User: The target is an archaeal SCP2 domain-containing protein: MSVEPMIQELIDKFNTKVDSDEKLRDELKGLSKTAFIDLGDEKYNFTLKDEHIQNFSAGEIENPDVTITSDPETFVGVMEGKIKPMKAFALRKVKIKGDISDIMSLRKLF
The starting design is a 66-residue minibinder: SNEEIAQLILFTGLAIHFVEVRKERTVRELREQGASEEKIQRAIKEAEDALRSLKADYKMLLRLYQ

Here is the predicted structure of the unmutated complex.
């Protein structure tokens, strides 16, 4: 099992929404962040820049702005709606490191 | 802490988005396979129950974030 297609699908949907939503693009203007997703045996990274997620790749990167650490089963369980995010954090099965304060302007888009 | 609440908001929002995508895909695949309407509605209900719970948590987290 690989988590890569799941992450790619999220990226594709995000970029499609950005292409059709001017307000979202305005909120993303000037934002530049690198992300690292560490699931142990699977590691991924990507960049949010120019209002799009780009450069999705396997592997580590130096000095990511944001790191999500989890085992792959917990990550999938949360993304499938089978494990509550708050429970995963409380049990210390998921960790996020880095400053996300400038992304929080997007919080109301859900 | 406020930072922990922000992280939960981000992760819960990602989960909501993915569950919505999965619901649409699951329903489409079941219809293409000729699954019964009962099976399709059961899949929809499971996804909608998960979404309702996630969205309630998300709304609560938004109220806590300052």
């Amino acid at each position: 099992m690989s988590v890569e297609p799941m992450i790619q699908e999220l990226i594709d949907k995000f970029n499609t929404k950005v292409d059709s939503d001017e307000k979202l693009r305005d909120e993303l203007k000037g934002l530049s962040k690198t992300a690292f997703i560490d699931l142990g045996d699977e590691k991924y990274n990507f960049t949010l820049k120019d209002e799009h997620i780009q450069n999705f790749s396997a592997g580590e990167i130096e000095n990511p702005d944001v790191t999500i650490t989890s085992d792959p089963e917990t990550f999938v369980g949360v993304m499938e709606g089978k494990i509550k995010p708050m429970k995963a954090f409380a049990l210390r099965k998921v960790k996020i490191k880095g400053d996300i304060s400038d992304i929080m302007s997007l919080r109301k888009l859900f | 802490s406020n930072e922990e609440i922000a992280q939960l908001i981000l992760f819960t929002g990602l989960a909501i988005h993915f569950v919505e995508v999965r619901k649409e895909r699951t329903v489409r695949e079941l219809r293409e396979q000729g699954a019964s309407e009962e099976k399709i509605q059961r899949a929809i209900k499971e996804a909608e129950d998960a979404l309702r719970s996630l969205k309630a948590d998300y709304k609560m987290l938004l109220r806590l974030y300052q």
Where do they meet?

Expert: The binder's two helices lie against a largely helical site. Its hydrophobic surface includes target M79, P85, M86, F89, I100 and F110, alongside charged E9, E80 and K84. All structures and binding effects here are computed, and confirming them would take experiments. Each variant is compared with the baseline, meaning the best design so far.

User: Binder F11, in helix 1, rests against target F75, V78, M79, P85, F89 and V94. What is the net effect of F11A?

Expert: Essentially none is predicted. Alanine only grazes target P85 and I96, while binder L10 and L14 find new hydrophobic partners, which may offset the missing ring. F11 stays.

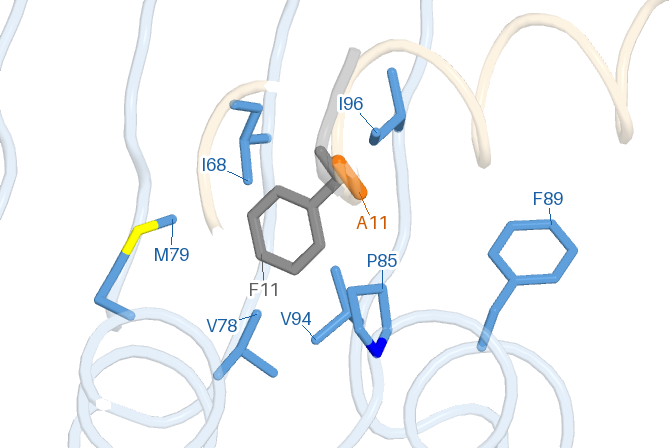
F11A near target V78, P85, F89 and I96, with the old side chain gray, the new one orange and target residues blue. In every panel, a dashed line is a polar contact in that particular model; some don't hold up in repeat predictions, and the text doesn't count them.

User: Binder L54, in helix 2, touches target P85. Is the L54V variant a stronger binder than the baseline?

Expert: No, it is predicted to be equivalent. Valine still reaches target P85, so a shorter hydrophobic side chain seems enough for that contact. The baseline is unchanged.

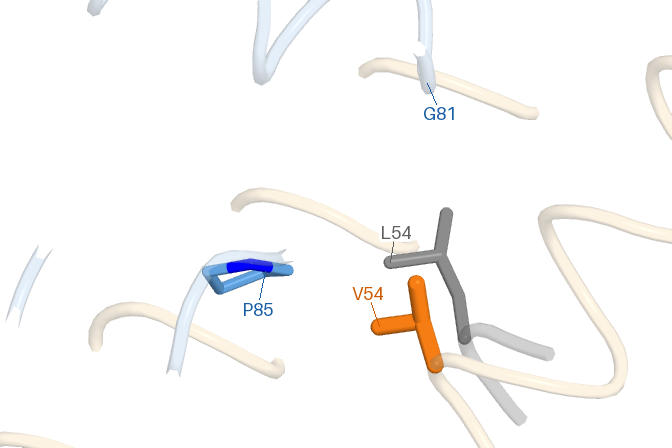
L54V beside target G81 and P85.

User: Binder A15, in helix 1, just brushes target V78, M79 and P85. Is A15V favourable?

Expert: It is computed to be neutral, so A15 stays. Valine fits more closely against all three, but the salt bridge from binder D57 to target K84 disappears, perhaps cancelling the benefit.

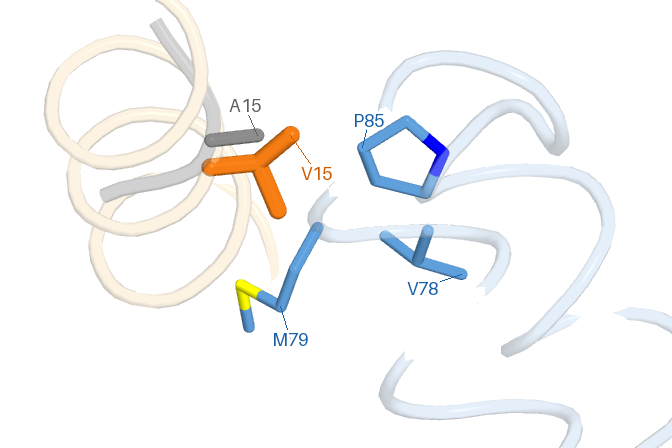
A15V with target V78, M79 and P85.

User: Binder E3, early in helix 1, makes only glancing contact with target G98. What does E3L do to binding overall?

Expert: It gives a predicted gain and becomes the baseline. Leucine meets target I100, while binder L10 shifts from that residue to target I96 and I103. A nonpolar side chain probably suits this greasy patch better than a carboxylate, which prefers water.

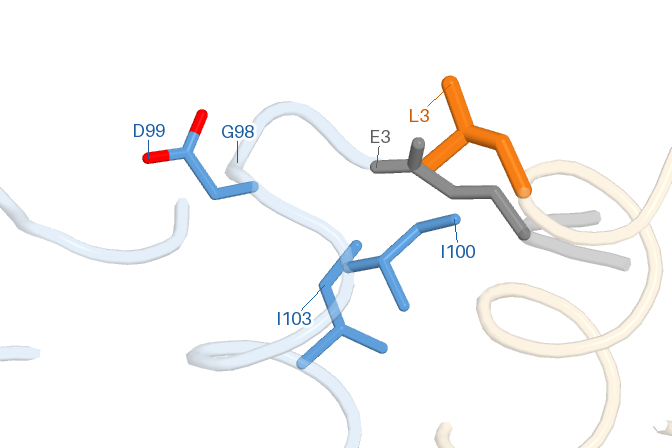
E3L near target G98, D99, I100 and I103.

User: With binder L3 now against target I100, does L3A bind more strongly?

Expert: No, the modelled binding is similar, and L3 stays. Alanine also contacts target I100, suggesting that replacing glutamate with something nonpolar matters more than size.

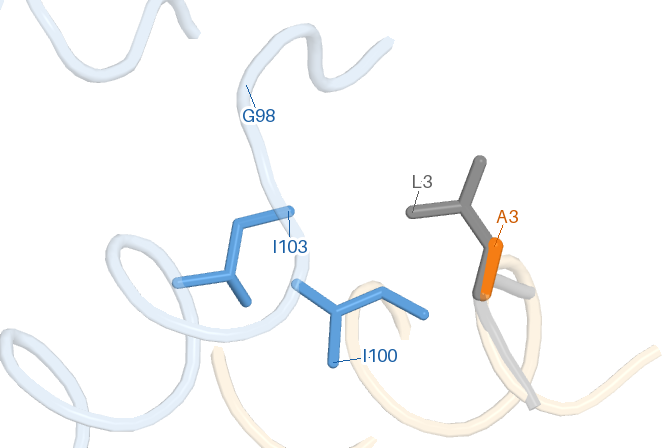
L3A beside target G98, I100 and I103.

User: Binder Y65, in the terminal loop, lies against target I100 and M104. Is Y65W a helpful mutation?

Expert: It is predicted to neither help nor harm. Tryptophan keeps the same partners, so its larger ring apparently adds nothing useful. Y65 remains.

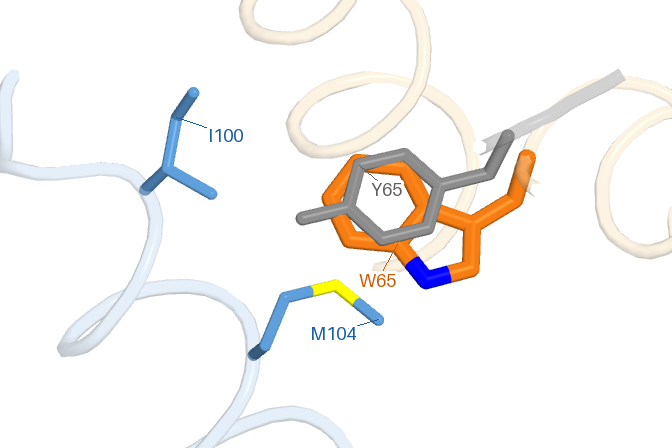
Y65W with target I100 and M104.

User: Binder F11 now contacts target F75, V78, P85, F89, V94 and I96. What is the net effect of F11N?

Expert: A predicted loss in binding, so F11 stays. Asparagine touches target P85 and hydrogen-bonds to its backbone but gives up the other contacts. Since alanine is tolerated in the starting design, the likely cost is placing a polar amide in a hydrophobic pocket, more than losing bulk.

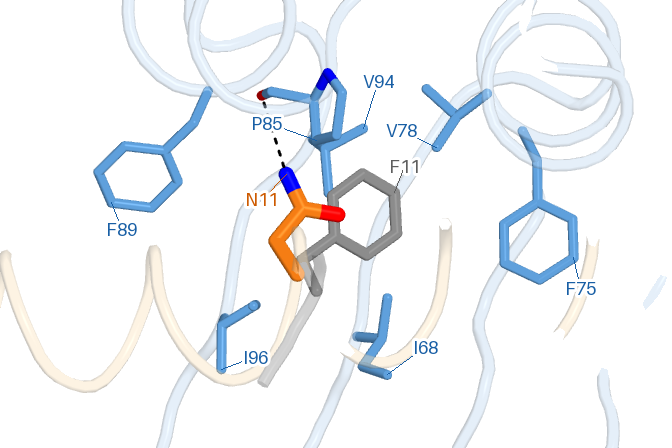
F11N among target F75, V78, P85, F89, V94 and I96.

User: Binder L54 still touches just target P85. Is L54Y stronger than the baseline?

Expert: Yes, it is predicted to be stronger, and it joins E3L in the baseline. Tyrosine lies along target G81, I83, K84 and P85 and hydrogen-bonds to the backbone of target V78 and I83. Its reach and hydroxyl, which leucine and valine both lack, probably explain the gain.

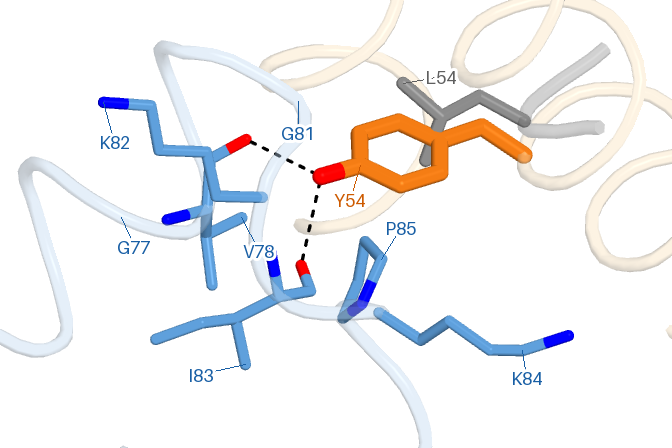
L54Y with target V78, G81, I83, K84 and P85.

User: Binder Q7, in helix 1, contacts target F89 and I96 and hydrogen-bonds to the latter's backbone. Is Q7R favourable?

Expert: The prediction is neutral. Arginine reproduces both contacts and the hydrogen bond, so it seems to do the same job despite its charge. Q7 is retained.

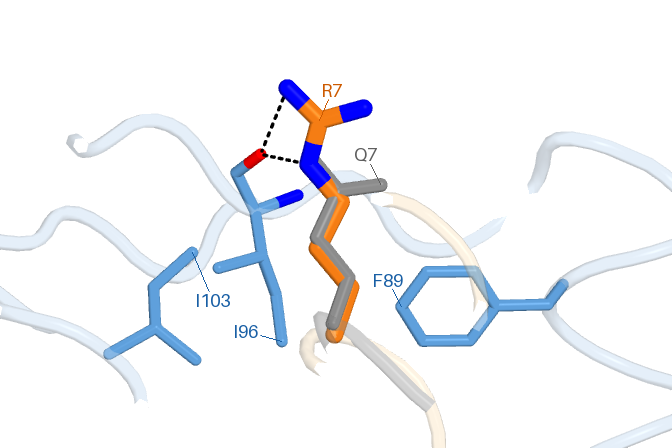
Q7R near target F89, I96 and I103.

User: Binder D57, in helix 2, forms a salt bridge with target K84 and touches target M86. How does D57Y affect binding?

Expert: Computed binding weakens, so D57 stays. Tyrosine keeps the contact with target M86 but cannot form the salt bridge, and binder L8 loses touch with that methionine. The missing charge pair is a plausible cause, though A15V loses it too without a net penalty.

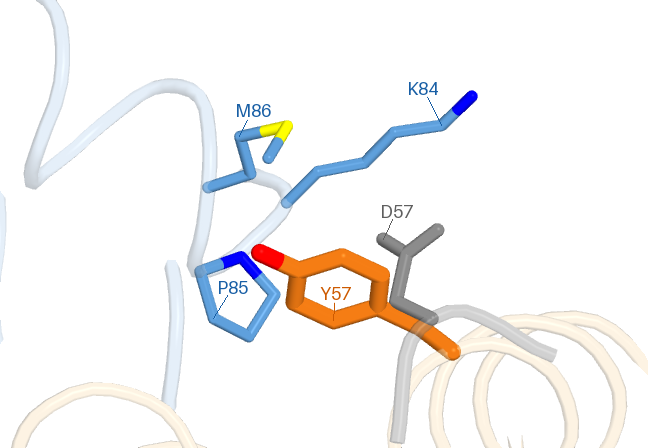
D57Y beside target K84, P85 and M86.

User: Binder R22, in helix 1, pairs with target E80 in the starting design but now only skims target M6 and M79. Is R22H a stronger binder?

Expert: Yes, by prediction, and it enters the baseline with E3L+L54Y. Histidine settles against target E80, and binder A15 and V21 gain contacts, though others are lost. The compact ring may fit here better than a long, flexible arginine that has lost its partner.

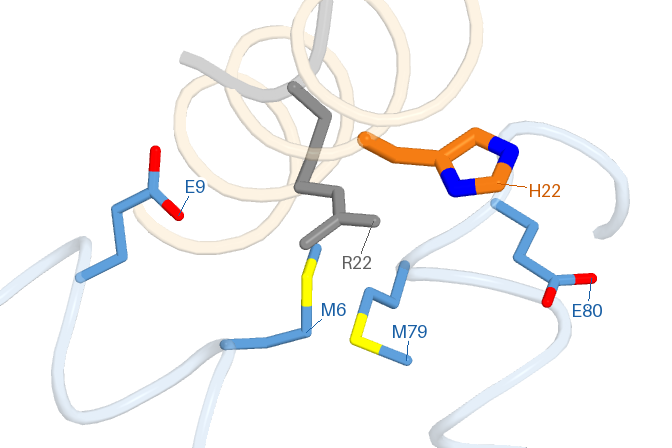
R22H near target M6, E9, M79 and E80.

User: Binder N2, at the start of helix 1, hardly reaches target I100. Does N2R help?

Expert: Its expected effect is neutral, and N2 stays. Arginine leans on target I100, but binder A6 and Y65 lose their contacts with that residue, which looks like an even trade.

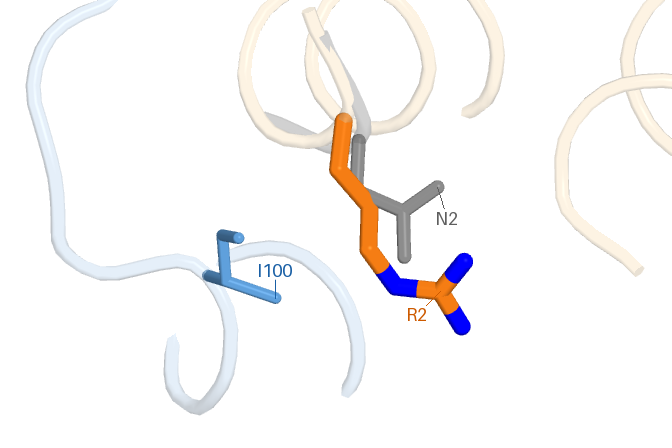
N2R beside target I100.

User: Binder H17, in helix 1, touches target L10 and F110. What is the net effect of H17F?

Expert: No net change is predicted. Phenylalanine keeps both contacts and adds target K13 and F14, while binder F11 loses target F75. The contacts do not clearly explain why the broader packing brings no gain. H17 remains.

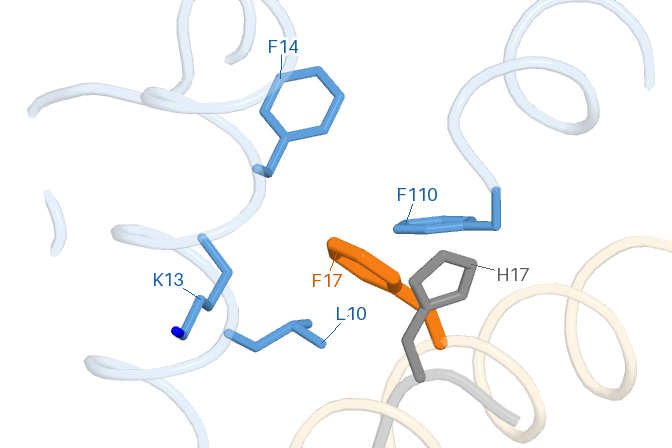
H17F among target L10, K13, F14 and F110.

User: Binder F18, in helix 1, sits against target M6, I7, L10, F75 and M79. Is F18G stronger than the baseline?

Expert: Yes, modelled binding is stronger, and the mutation is carried forward. Glycine scarcely touches target L10 and M79, so its own contacts do not explain this. However, binder L14 now reaches target M79, and binder H17 meets target K13 and hydrogen-bonds to the backbone of target L10. Removing the ring may let the helix seat better, outweighing glycine's usual cost to helix stability.

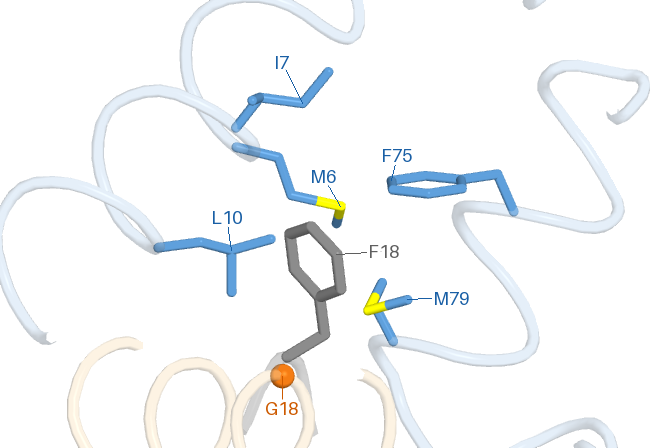
F18G with target M6, I7, L10, F75 and M79.

User: Given binder G18's faint contact with target L10 and M79, is G18A favourable?

Expert: It is predicted to be neutral, so G18 stays. Alanine packs against both, but a backbone hydrogen bond between binder V19 and target M79 is lost. Either small residue seems to fit.

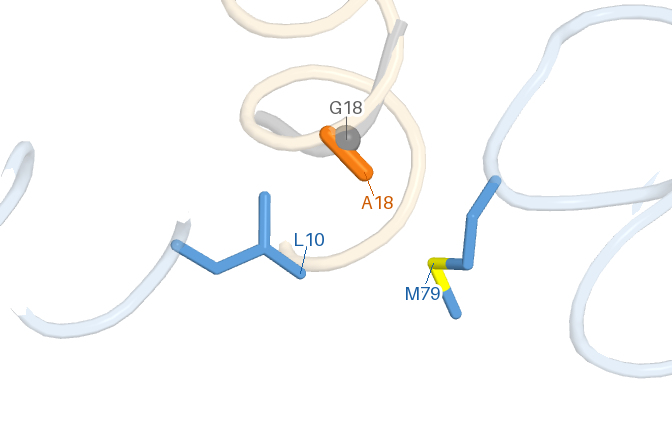
G18A beside target L10 and M79.

User: Binder L3 still rests on target I100. What does L3I do overall?

Expert: Predicted binding is about the same, and L3 stays. Isoleucine keeps that contact, consistent with a position that accepts several nonpolar shapes.

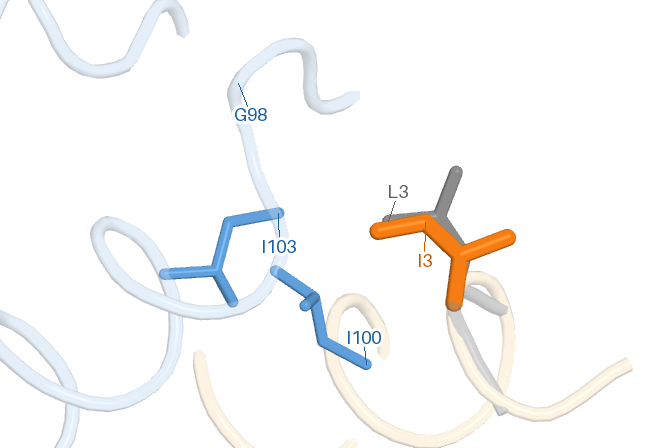
L3I near target G98, I100 and I103.

User: Which design comes out best?

Expert: The E3L+F18G+R22H+L54Y variant, which is predicted to bind far better than the starting design. Its sequence is: SNLEIAQLILFTGLAIHGVEVHKERTVRELREQGASEEKIQRAIKEAEDALRSYKADYKMLLRLYQ

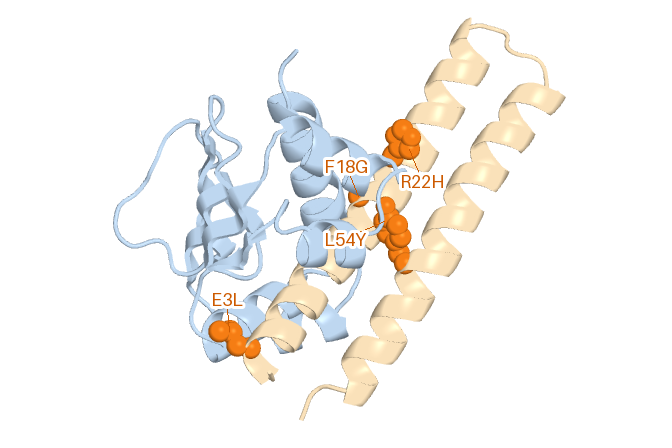
The whole complex, with the target pale blue, the binder pale orange and the E3L+F18G+R22H+L54Y changes as orange spheres.

User: What does this target want from a binder?

Expert: The predictions favour a largely hydrophobic face on helix 1, where binder L3, A6, L8, L10, F11 and L14 cover the target's nonpolar surface. At binder position 3, leucine, isoleucine and alanine serve about equally against target I100. Position 18 does best small, as glycine or alanine, and position 22 prefers histidine to arginine beside target E80.

On helix 2, they favour tyrosine at position 54, combining packing with hydrogen bonds to the target backbone, and aspartate at 57, opposite target K84. Other modelled polar links join binder Q7 to the backbone of target I96, and binder R25 and R28 to target E9, although no variant tests those arginines.

The predictions argue against glutamate at binder position 3, asparagine in the pocket around 11, a bulky phenylalanine at 18 and tyrosine at 57. Simply enlarging a side chain, as at positions 2, 15 and 65, brings no computed gain.